Designing a minibinder against a short-chain dehydrogenase

The surface covered by this binder lay on a short-chain dehydrogenase from the Terrabacteria group, possibly a single domain of the protein. It took in one face of a helix near the start of the chain, an exposed beta strand beside it, and a loop farther along. Every structure and binding effect described here was computed, and none was measured.

Target sequence: MKIAIITGGSRGLGKNMAMAIAAKGQDVILTYHNKKAEADEVVALIEQHGQKAVALQLDTSDIKSFAAFGEAVKETLKHTWNRNDFDFLINNAGFGIHAPLTETTEEQFDQLVTLRTP

Starting binder, 71 residues: MRRVTIPFKNVTKEKVEKLKELLKDYYEFVEKRGGDIYIIVYFSEEDEDILKAFEELLDLGVDPSFIITIQ

Backbone model:
């Protein structure tokens, strides 16, 4: 089962991409900034189509919160999927972590955490 | 204008050429960084164009290690 992470997935283009991923038989972690109810509605729509989805809070303007987000993703992957990795990231909300994320899938989650400002 | 960066890693030459053909109406450049190749696509601000291109990438079975950036 492939798992995609989509930043800014609660409305607009991000929501539509999350729905397209689910329609292809993949599972989704999506983020929202401050409107959890919008994110929960997208999760419900994806689950109605037979896929798993989880909504996580992320403020892309707050670089200090990126480590906490990385930990939330790790916990979500383990709890919901019994996995330590994800398959691809759609950086729709435009947060500033741009490390060489073309490495292995196992390293992408850790690279999100380790890309915090030195 | 919206910019989408699509990295290539561990893909065949055939898949790269297929991607270039599918994206020809949106495709602007290919950029090499280290051992990786990136297609940089520029869209209008219309979400529909980006969504259509994204759906085509899903149909091609994009490499699981890819990170797609939309700016």
């Amino acid at each position: 089962m492939k798992i995609a992470i989509i930043t800014g997935g609660s409305r607009g283009l991000g929501k539509n991409m999350a729905m397209a991923i689910a329609a292809k038989g993949q599972d989704v972690i999506l983020t929202y900034h401050n409107k959890k109810a919008e994110a929960d509605e997208v999760v419900a729509l994806i689950e109605q189509h037979g896929q798993k989805a989880v909504a996580l809070q992320l403020d892309t303007s707050d670089i200090k919160s990126f480590a906490a987000f990385g930990e939330a993703v790790k916990e979500t992957l383990k709890h919901t999927w019994n996995r330590n990795d994800f398959d691809f990231l759609i950086n729709n909300a435009g947060f500033g972590i741009h490390a060489p994320l073309t490495e292995t899938t196992e390293e992408q989650f850790d690279q999100l955490v380790t890309l915090r400002t030195p | 204008m919206r910019r989408v960066t699509i990295p290539f890693k561990n893909v065949t030459k055939e898949k790269v050429e297929k991607l270039k053909e599918l994206l020809k109406d949106y495709y602007e450049f290919v950029e090499k960084r280290g051992g990786d190749i990136y297609i940089i696509v520029y869209f209008s601000e219309e979400d529909e164009d980006i969504l259509k291109a994204f759906e085509e990438l899903l149909d091609l079975g994009v490499d699981p290690s890819f990170i797609i950036t939309i700016q």

At the start, the binder's second helix lay against target L13, N16, M17, A20, I21 and I90, with binder D59 forming a salt bridge to target K24. The binder's fourth strand made a backbone hydrogen bond to target N91 and touched target L101, while binder Y38 reached target T102. All substitutions were in the binder, and each trial was built on and compared with the template, meaning the best design up to that point.

Trial 1. D36Q, F54E, E55A and S65G together gave weaker predicted binding. The variant had no reliable placement on the target, so its contacts could not be read. In the template, F54 in the second helix had rested against target M17, I21 and I90, while the other three positions made little or no contact. Putting a charge into that hydrophobic patch was a plausible cause, although F54E was never tested alone.

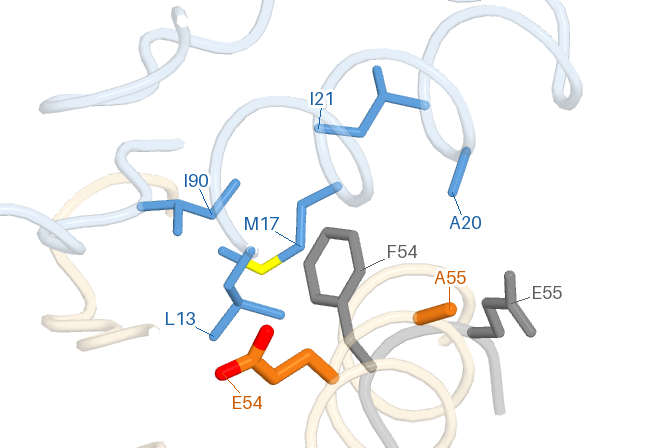
F54E and E55A, overlaid on the earlier pose near target M17, A20, I21 and I90, with old side chains in gray, new ones in orange and target residues in blue. The close-ups each come from a single predicted structure, whose polar contacts are dashed; the text counts only contacts that most of the models share.

Trial 2. With D36L alone, predicted binding was weaker. The aspartate sat in a loop without a consistent target contact, yet the leucine variant could not be placed with confidence. The contacts did not explain this, but the result showed that position 36 might also have contributed in trial 1.

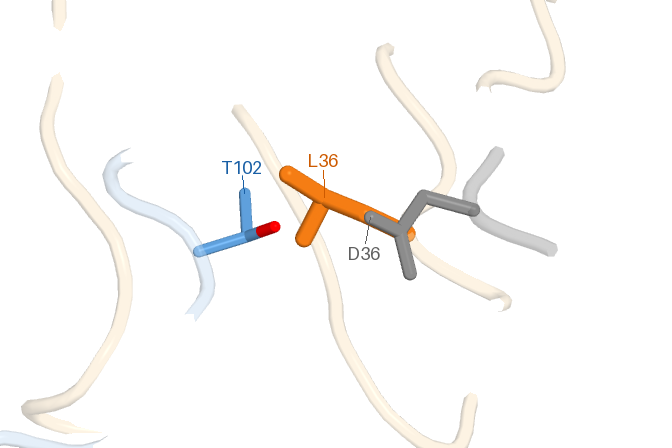
D36L, overlaid on the earlier pose, with target T102.

Trial 3. P7I, K18E, S65R and I68L made predicted binding much stronger. The binder shifted, and two previously idle positions joined the interface. I7, in the first strand, met target T104 and F109. R65, in the fourth strand, formed salt bridges with target D85 and D87, hydrogen-bonded to the backbone of target F86, and lay against target F109 and V113. Arginine suited this spot, offering a charged tip for the aspartates and a long stem for the hydrophobic residues, although it also came near the like charge of target R83. L68 kept the backbone bond to target N91 and added one to target L89, while E18 stayed off the interface. Elsewhere, binder K9 gained target F109 and a salt bridge to D110, binder I37 gained target E106, and binder Y38 left target T102. No single substitution could be credited, and all four were carried forward in the new template.

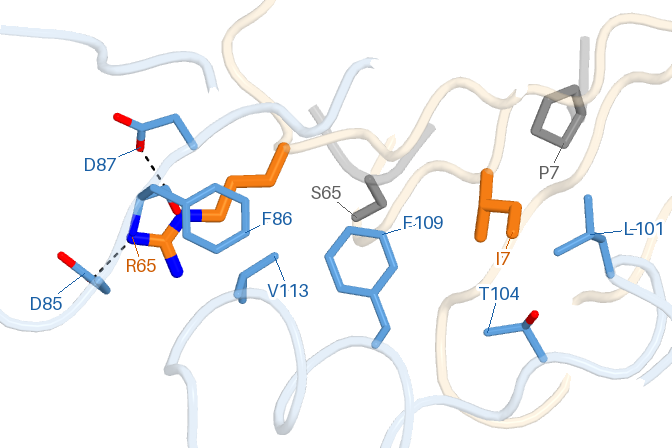
S65R and P7I with target D85, F86, D87, T104, F109 and V113.

Trial 4. Predicted binding became much weaker with F8Y, V30I, I39L and L68V. L68 had paired its backbone with target L89 and N91, whereas V68 only grazed N91. L39 lost the isoleucine's contact with target T102, Y8 lost a faint touch on target F109, and position 30 remained out of contact. Binder I7 also traded target T104 and F109 for T105, and binder I37 left target E106. Valine normally suits a strand, so the lost pairing may have reflected altered packing from several substitutions at once.

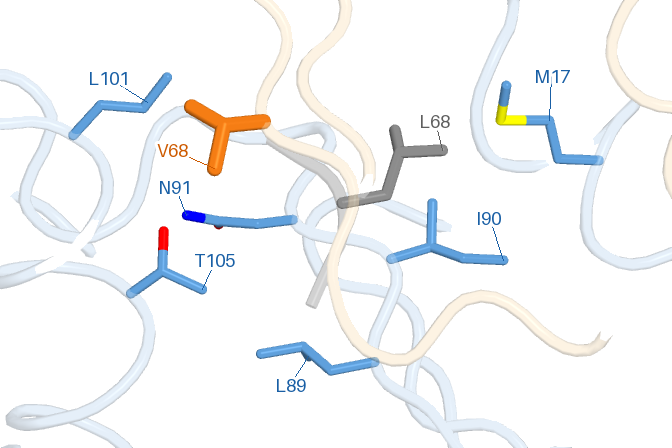
L68V with target M17, L89, I90 and N91.

Trial 5. K32S with L68N led to much weaker predicted binding. No dependable pose emerged. K32, in the second strand, had not engaged the target, but L68 had been central to the pairing with target L89 and N91. Asparagine is polar and less inclined to form strands, which could have unsettled that segment, though an effect of K32S could not be excluded.

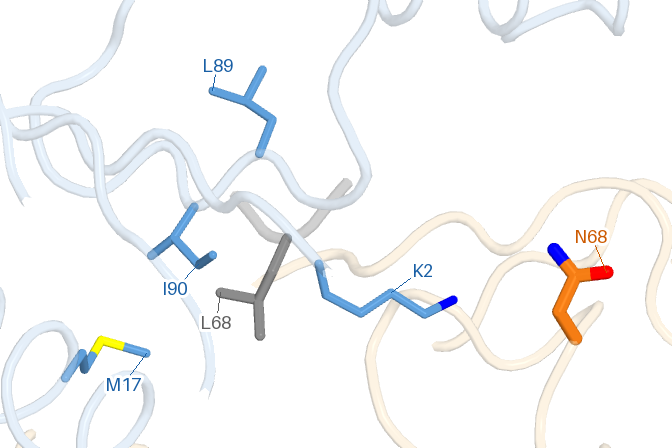
L68N, overlaid on the earlier pose, with target M17, L89 and I90.

Trial 6. The combination of I7L, D36N, D47S and I70V was predicted to bind much more weakly. The model again failed to settle on a placement. In the template, I7 had touched target T104 and F109, D47 had touched target L13, and I70 had met target M17 and N92 while bonding to the backbone of N91. Any relief from removing the charge of D36, which lay near target E106, was not enough. The substitutions looked mild, but three fell on contact positions, and their effects could not be separated.

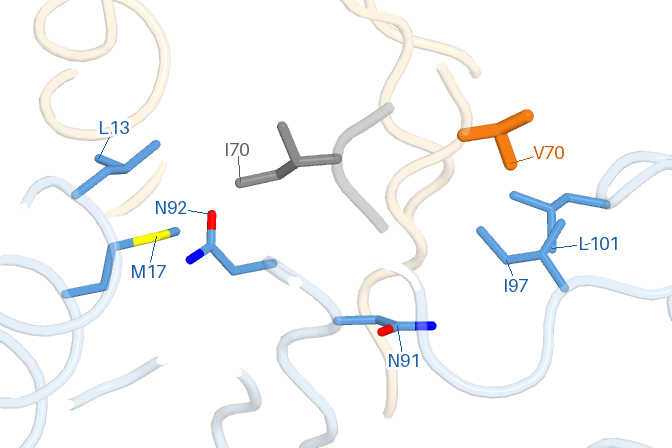
I70V, overlaid on the earlier pose, with target M17, N91 and N92.

Trial 7. E55I and L58Y, both in the second helix, left predicted binding much weaker. I55 made fuller contact with target A20 than the glutamate had. L58 had fitted against target A20, I21 and K24; the tyrosine gave up A20, kept the other two, reached target F88 and hydrogen-bonded to target Q26. Binder L51 gained target L13, but binder F66 lost target I90. The larger ring may have disturbed the seating of helix and strand, in a way that the added contacts did not repay.

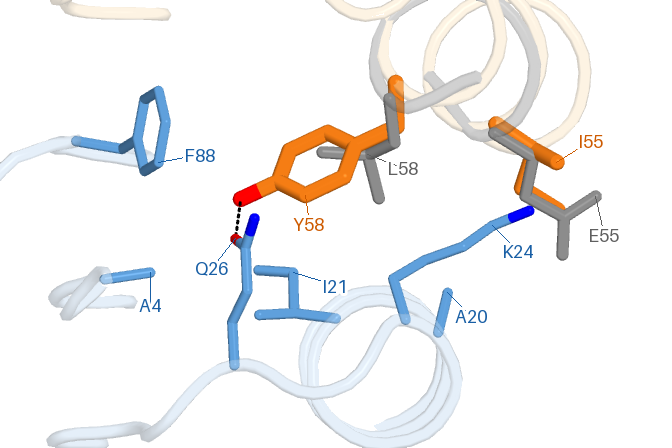
L58Y and E55I with target A20, I21, K24, Q26 and F88.

Trial 8. D59N and R65F weakened predicted binding. N59 retained a hydrogen bond to target K24 in place of the salt bridge. F65 lay against target F86, D87, F88 and V113, but could not reproduce the arginine's salt bridges to target D85 and D87 or its hydrogen bond to the F86 backbone. Binder F66 also lost target I90. Both substitutions removed a charge that complemented the target, which probably mattered more than escaping target R83.

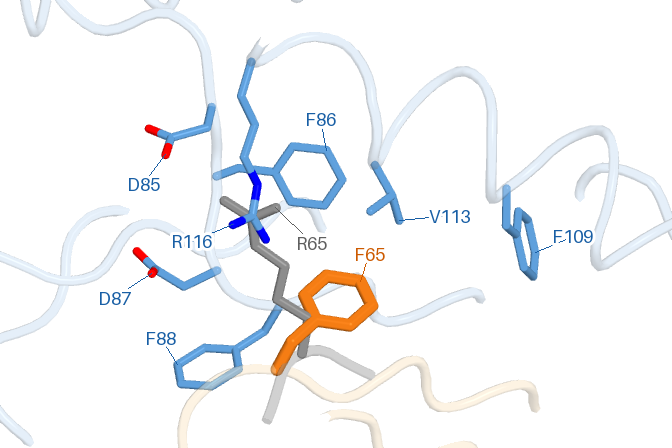
R65F with target D85, F86, D87, F88 and V113.

Trial 9. On its own, I50R produced much weaker predicted binding. The isoleucine, in the second helix, had rested against target L13, and with arginine there the binder had no trustworthy pose. A long, charged side chain was presumably a poor partner for that leucine, and may also have disturbed the binder's own packing.

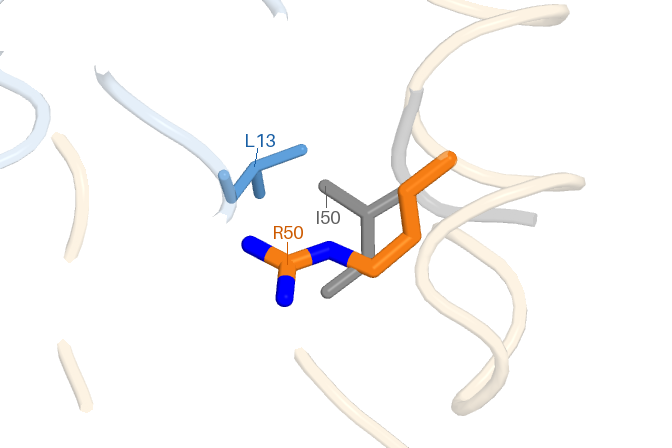
I50R with target L13.

Trial 10. Predicted binding was much weaker after I37G. The isoleucine, in the third strand, had lain against target E106 and F109, and glycine offered nothing in its place. The losses spread: binder I7 left target T104, binder I39 left target T102, and binder K9 lost its salt bridge to target D110. Binder R65 also came near the like charge of target R116. This suggested that the side chain at 37 both touched the target and helped hold its neighbors in position.

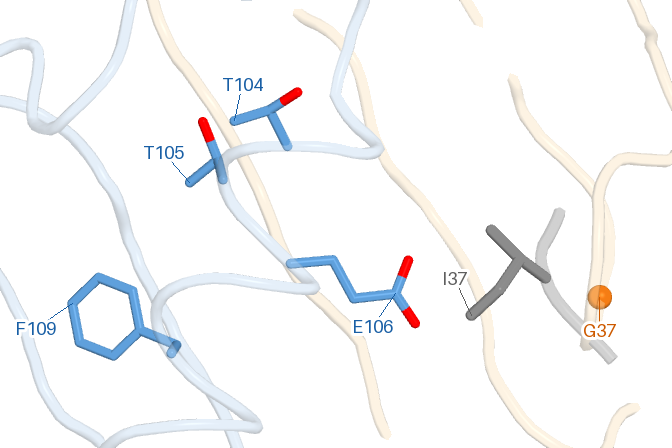
I37G with target T104, T105, E106 and F109.

Trial 11. I39L, D63I, I67F and T69K yielded weaker predicted binding. The pose shifted, and although I63 in the loop gained target F88, the fourth strand loosened. I67 had nestled against target L89, F109 and L112, while F67 only brushed L89 and F109. T69 had met target N91, I97 and L101, while K69 merely skimmed N91, G96 and I97. L39 again lost target T102, and binder I7 lost target T104 and F109. The compact, beta-branched originals seemed to fit this surface better, though no substitution was isolated.

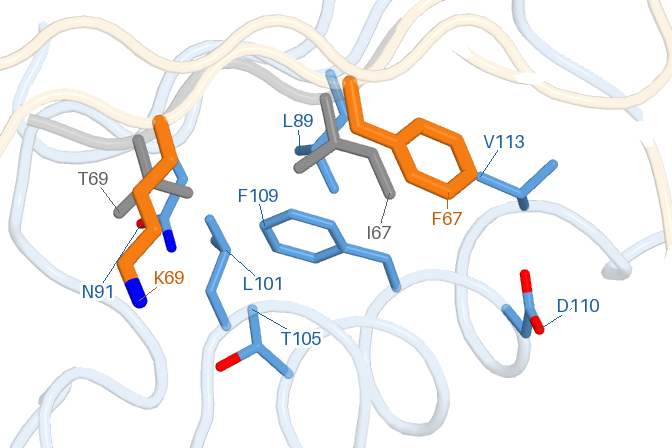
I67F and T69K with target L89, N91, L101 and F109.

Trial 12. For I37V with T69N, the prediction was weaker binding. Valine, just one carbon smaller than isoleucine, no longer held contact with target E106 or F109. N69 hydrogen-bonded to target N91 but gave up the threonine's contacts with target I97 and L101. Small gains elsewhere came with the loss of target I90 by binder F66. The new polar bond apparently did not make up for the lost hydrophobic contact.

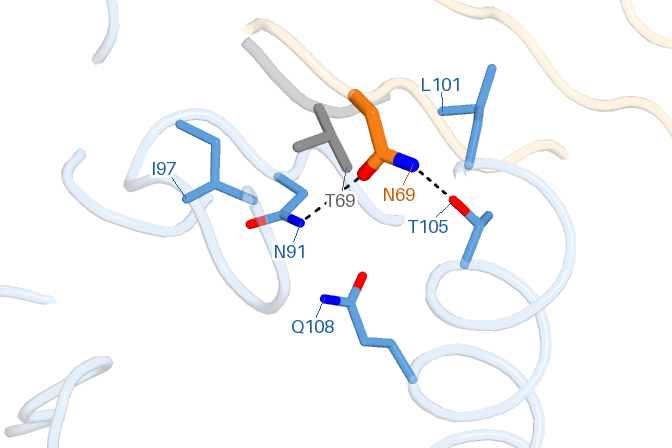
T69N with target N91, I97 and L101.

Trial 13. The single substitution I70Y made predicted binding much weaker. I70, in the fourth strand, had touched target M17 and N92 and bonded to the backbone of N91, and the tyrosine kept none of this. The binder moved, taking its I7 away from target T104 and its K9 away from target F109 and D110. The ring was probably too large for the space.

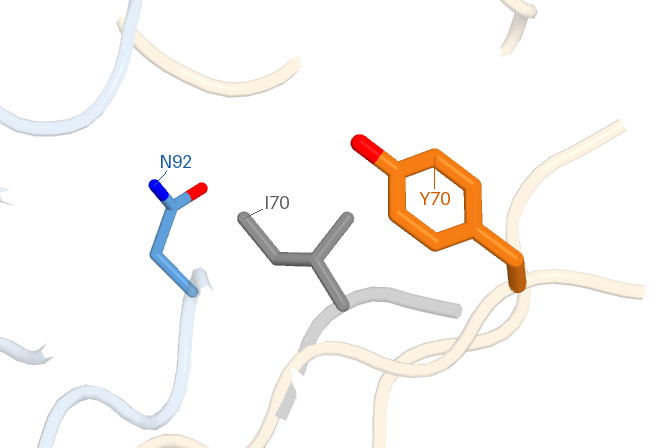
I70Y, with the old binder overlaid on the new pose, near target N92.

Trial 14. V62Q and P64S gave stronger predicted binding. Both sat in the loop before the fourth strand. Where V62 had only brushed target K2, Q62 made a backbone hydrogen bond to it, and S64 lightly touched target K2 and F88, much as proline had touched F88. Binder F54 gained target A20, binder D59 lay closer along target K24, binder T69 hydrogen-bonded to target N91, and binder D36 moved away from target E106. Replacing the proline may have let the loop settle, but the two effects were not separated. Both substitutions entered the template.

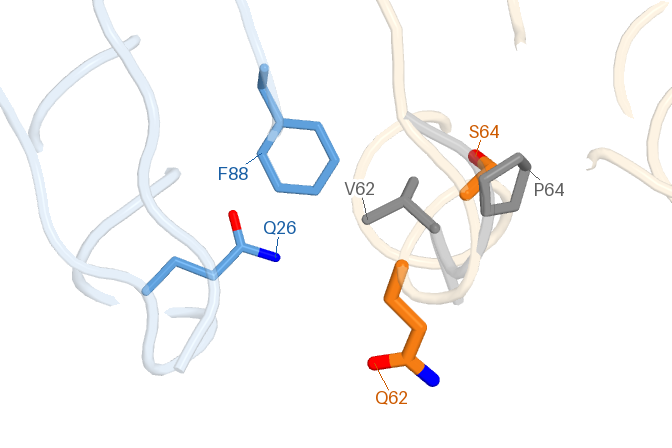
V62Q and P64S with target Q26 and F88.

Trial 15. R33E and F66P resulted in much weaker predicted binding. The binder adopted a different pose. R33, in the second strand, had hydrogen-bonded to the backbone of target T102, and glutamate lost that contact. F66 had paired its backbone with target D87 and L89 and laid its ring against target F88 and I90, whereas P66 touched only target D85. Proline lacks the amide hydrogen needed for regular strand pairing, making it the likelier cause.

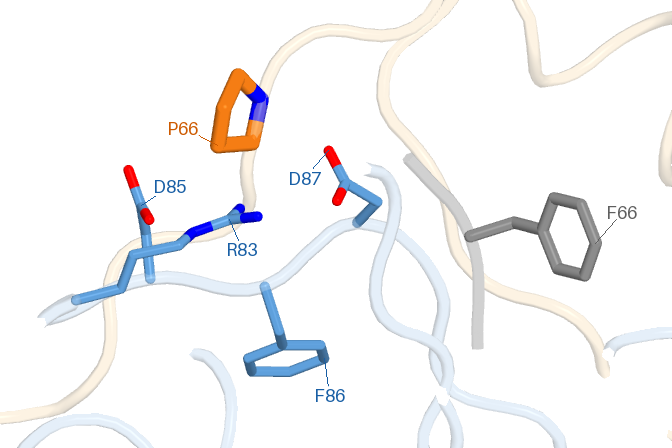
F66P, with the old binder overlaid on the new pose, near target D85, F86 and D87.

Trial 16. With F29A, L51E, L58A and F66A, predicted binding was much weaker. A29 lost target T102, and A58 kept target K24 but lost A20 and I21. E51 hydrogen-bonded to target N16 and touched L13, while giving up the leucine's contact with target M17. A66 preserved the backbone pairing and the contact with target F88, but no longer reached I90. New backbone bonds appeared to target K2 and E106, yet they seemed unable to replace so much hydrophobic surface.

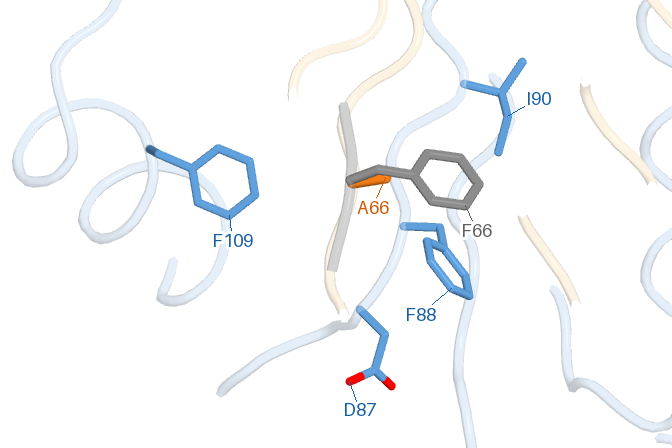
F66A with target D87, F88 and I90.

Trial 17. Y38F left predicted binding essentially unchanged. Neither ring, in the third strand, made lasting contact with the target, so the hydroxyl appeared dispensable. Binder G61 and S64 gained backbone bonds to target K2, and binder D59 lost some contact with target K24. The template kept its tyrosine.

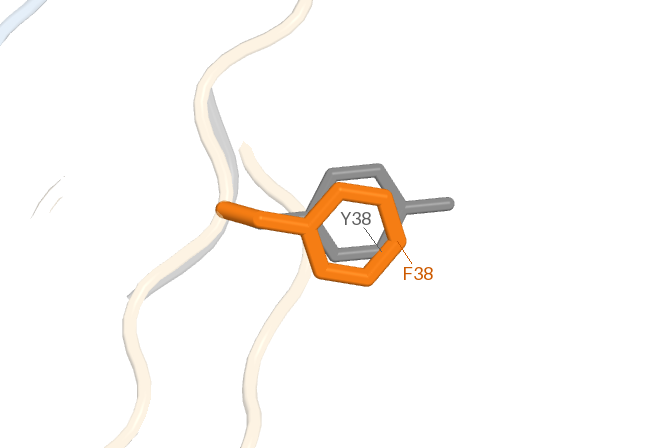
Y38F, with no target residue close enough to be drawn.

Trial 18. I37M paired with I70S was predicted to bind much more weakly. Methionine retained target E106 and F109 and added T105. Serine kept the backbone bond to target N91 but lost the isoleucine's contact with target M17. Binder T69 also lost its hydrogen bond to target N91, amid smaller rearrangements. The contacts pointed toward I70S, although a cost from the more flexible methionine remained possible.

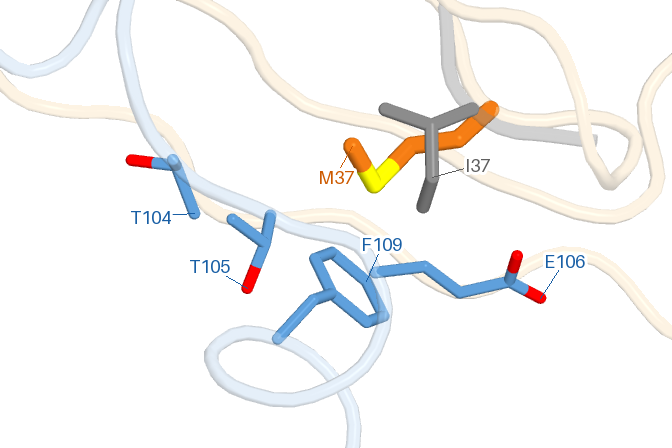
I37M with target T105, E106 and F109.

Trial 19. Y27L strengthened predicted binding. This loop position had no consistent target contact as either tyrosine or leucine, so the contacts did not account for the gain. An effect on the binder's own fold was one possibility. The substitution was kept.

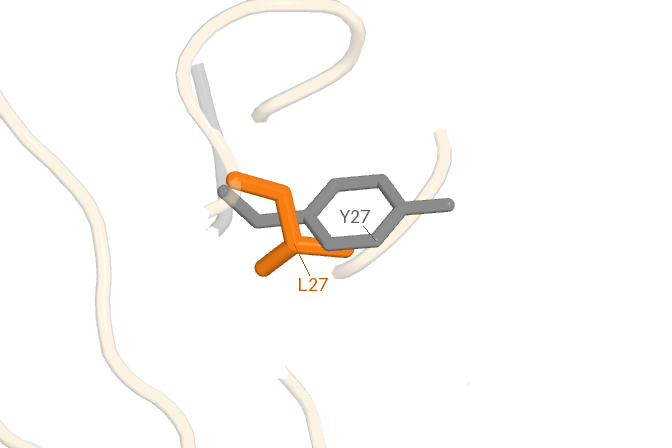
Y27L, with no target residue near enough to be shown.

That variant was the best design overall. It carried P7I, K18E, Y27L, V62Q, P64S, S65R and I68L, had a confidently modelled interface, and was predicted to bind much more strongly than the starting design.

Final binder: MRRVTIIFKNVTKEKVEELKELLKDYLEFVEKRGGDIYIIVYFSEEDEDILKAFEELLDLGQDSRFILTIQ

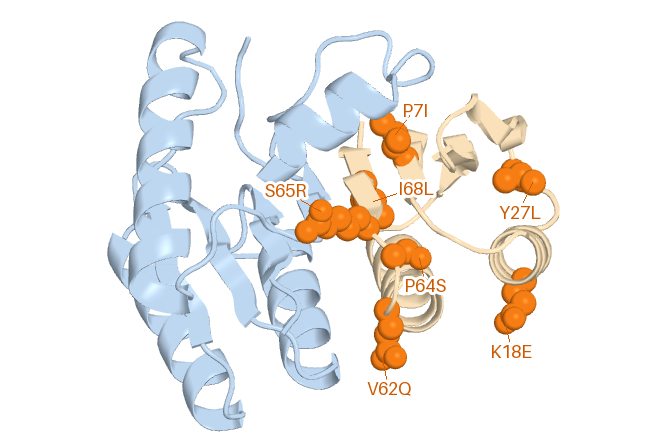
The final complex, with the target in pale blue, the binder in pale orange and the side chains that differ from the start as orange spheres.

For this target, the predictions favored a binder strand paired with the backbone of target D87, L89 and N91, with well-fitted side chains along it. Binder F66 covered target F88 and I90, I67 met target L89, F109 and L112, L68 maintained the pairing, T69 met target N91 and L101, and I70 reached target M17. Beside that strand, they favored a hydrophobic helix face, with binder I50, L51, F54 and L58 against target L13, M17, A20 and I21. On the other side, isoleucines at binder positions 7, 37 and 39 covered the region from target T102 to F109. Complementary charges belonged around the edges: binder R65 with target D85 and D87, binder D59 with target K24, and binder K9 with target E106 and D110. The loop before the pairing strand fared better with Q62 and S64, near target K2.

The predictions disfavored charges on the hydrophobic helix face, proline in the pairing strand, larger aromatic rings at binder positions 58, 67 and 70, and smaller side chains at 37 and 70. Several of these preferences came from combined substitutions and remained inferences. Backbone pairing or an extra hydrogen bond did not rescue predicted binding in designs that had lost their close hydrophobic fit.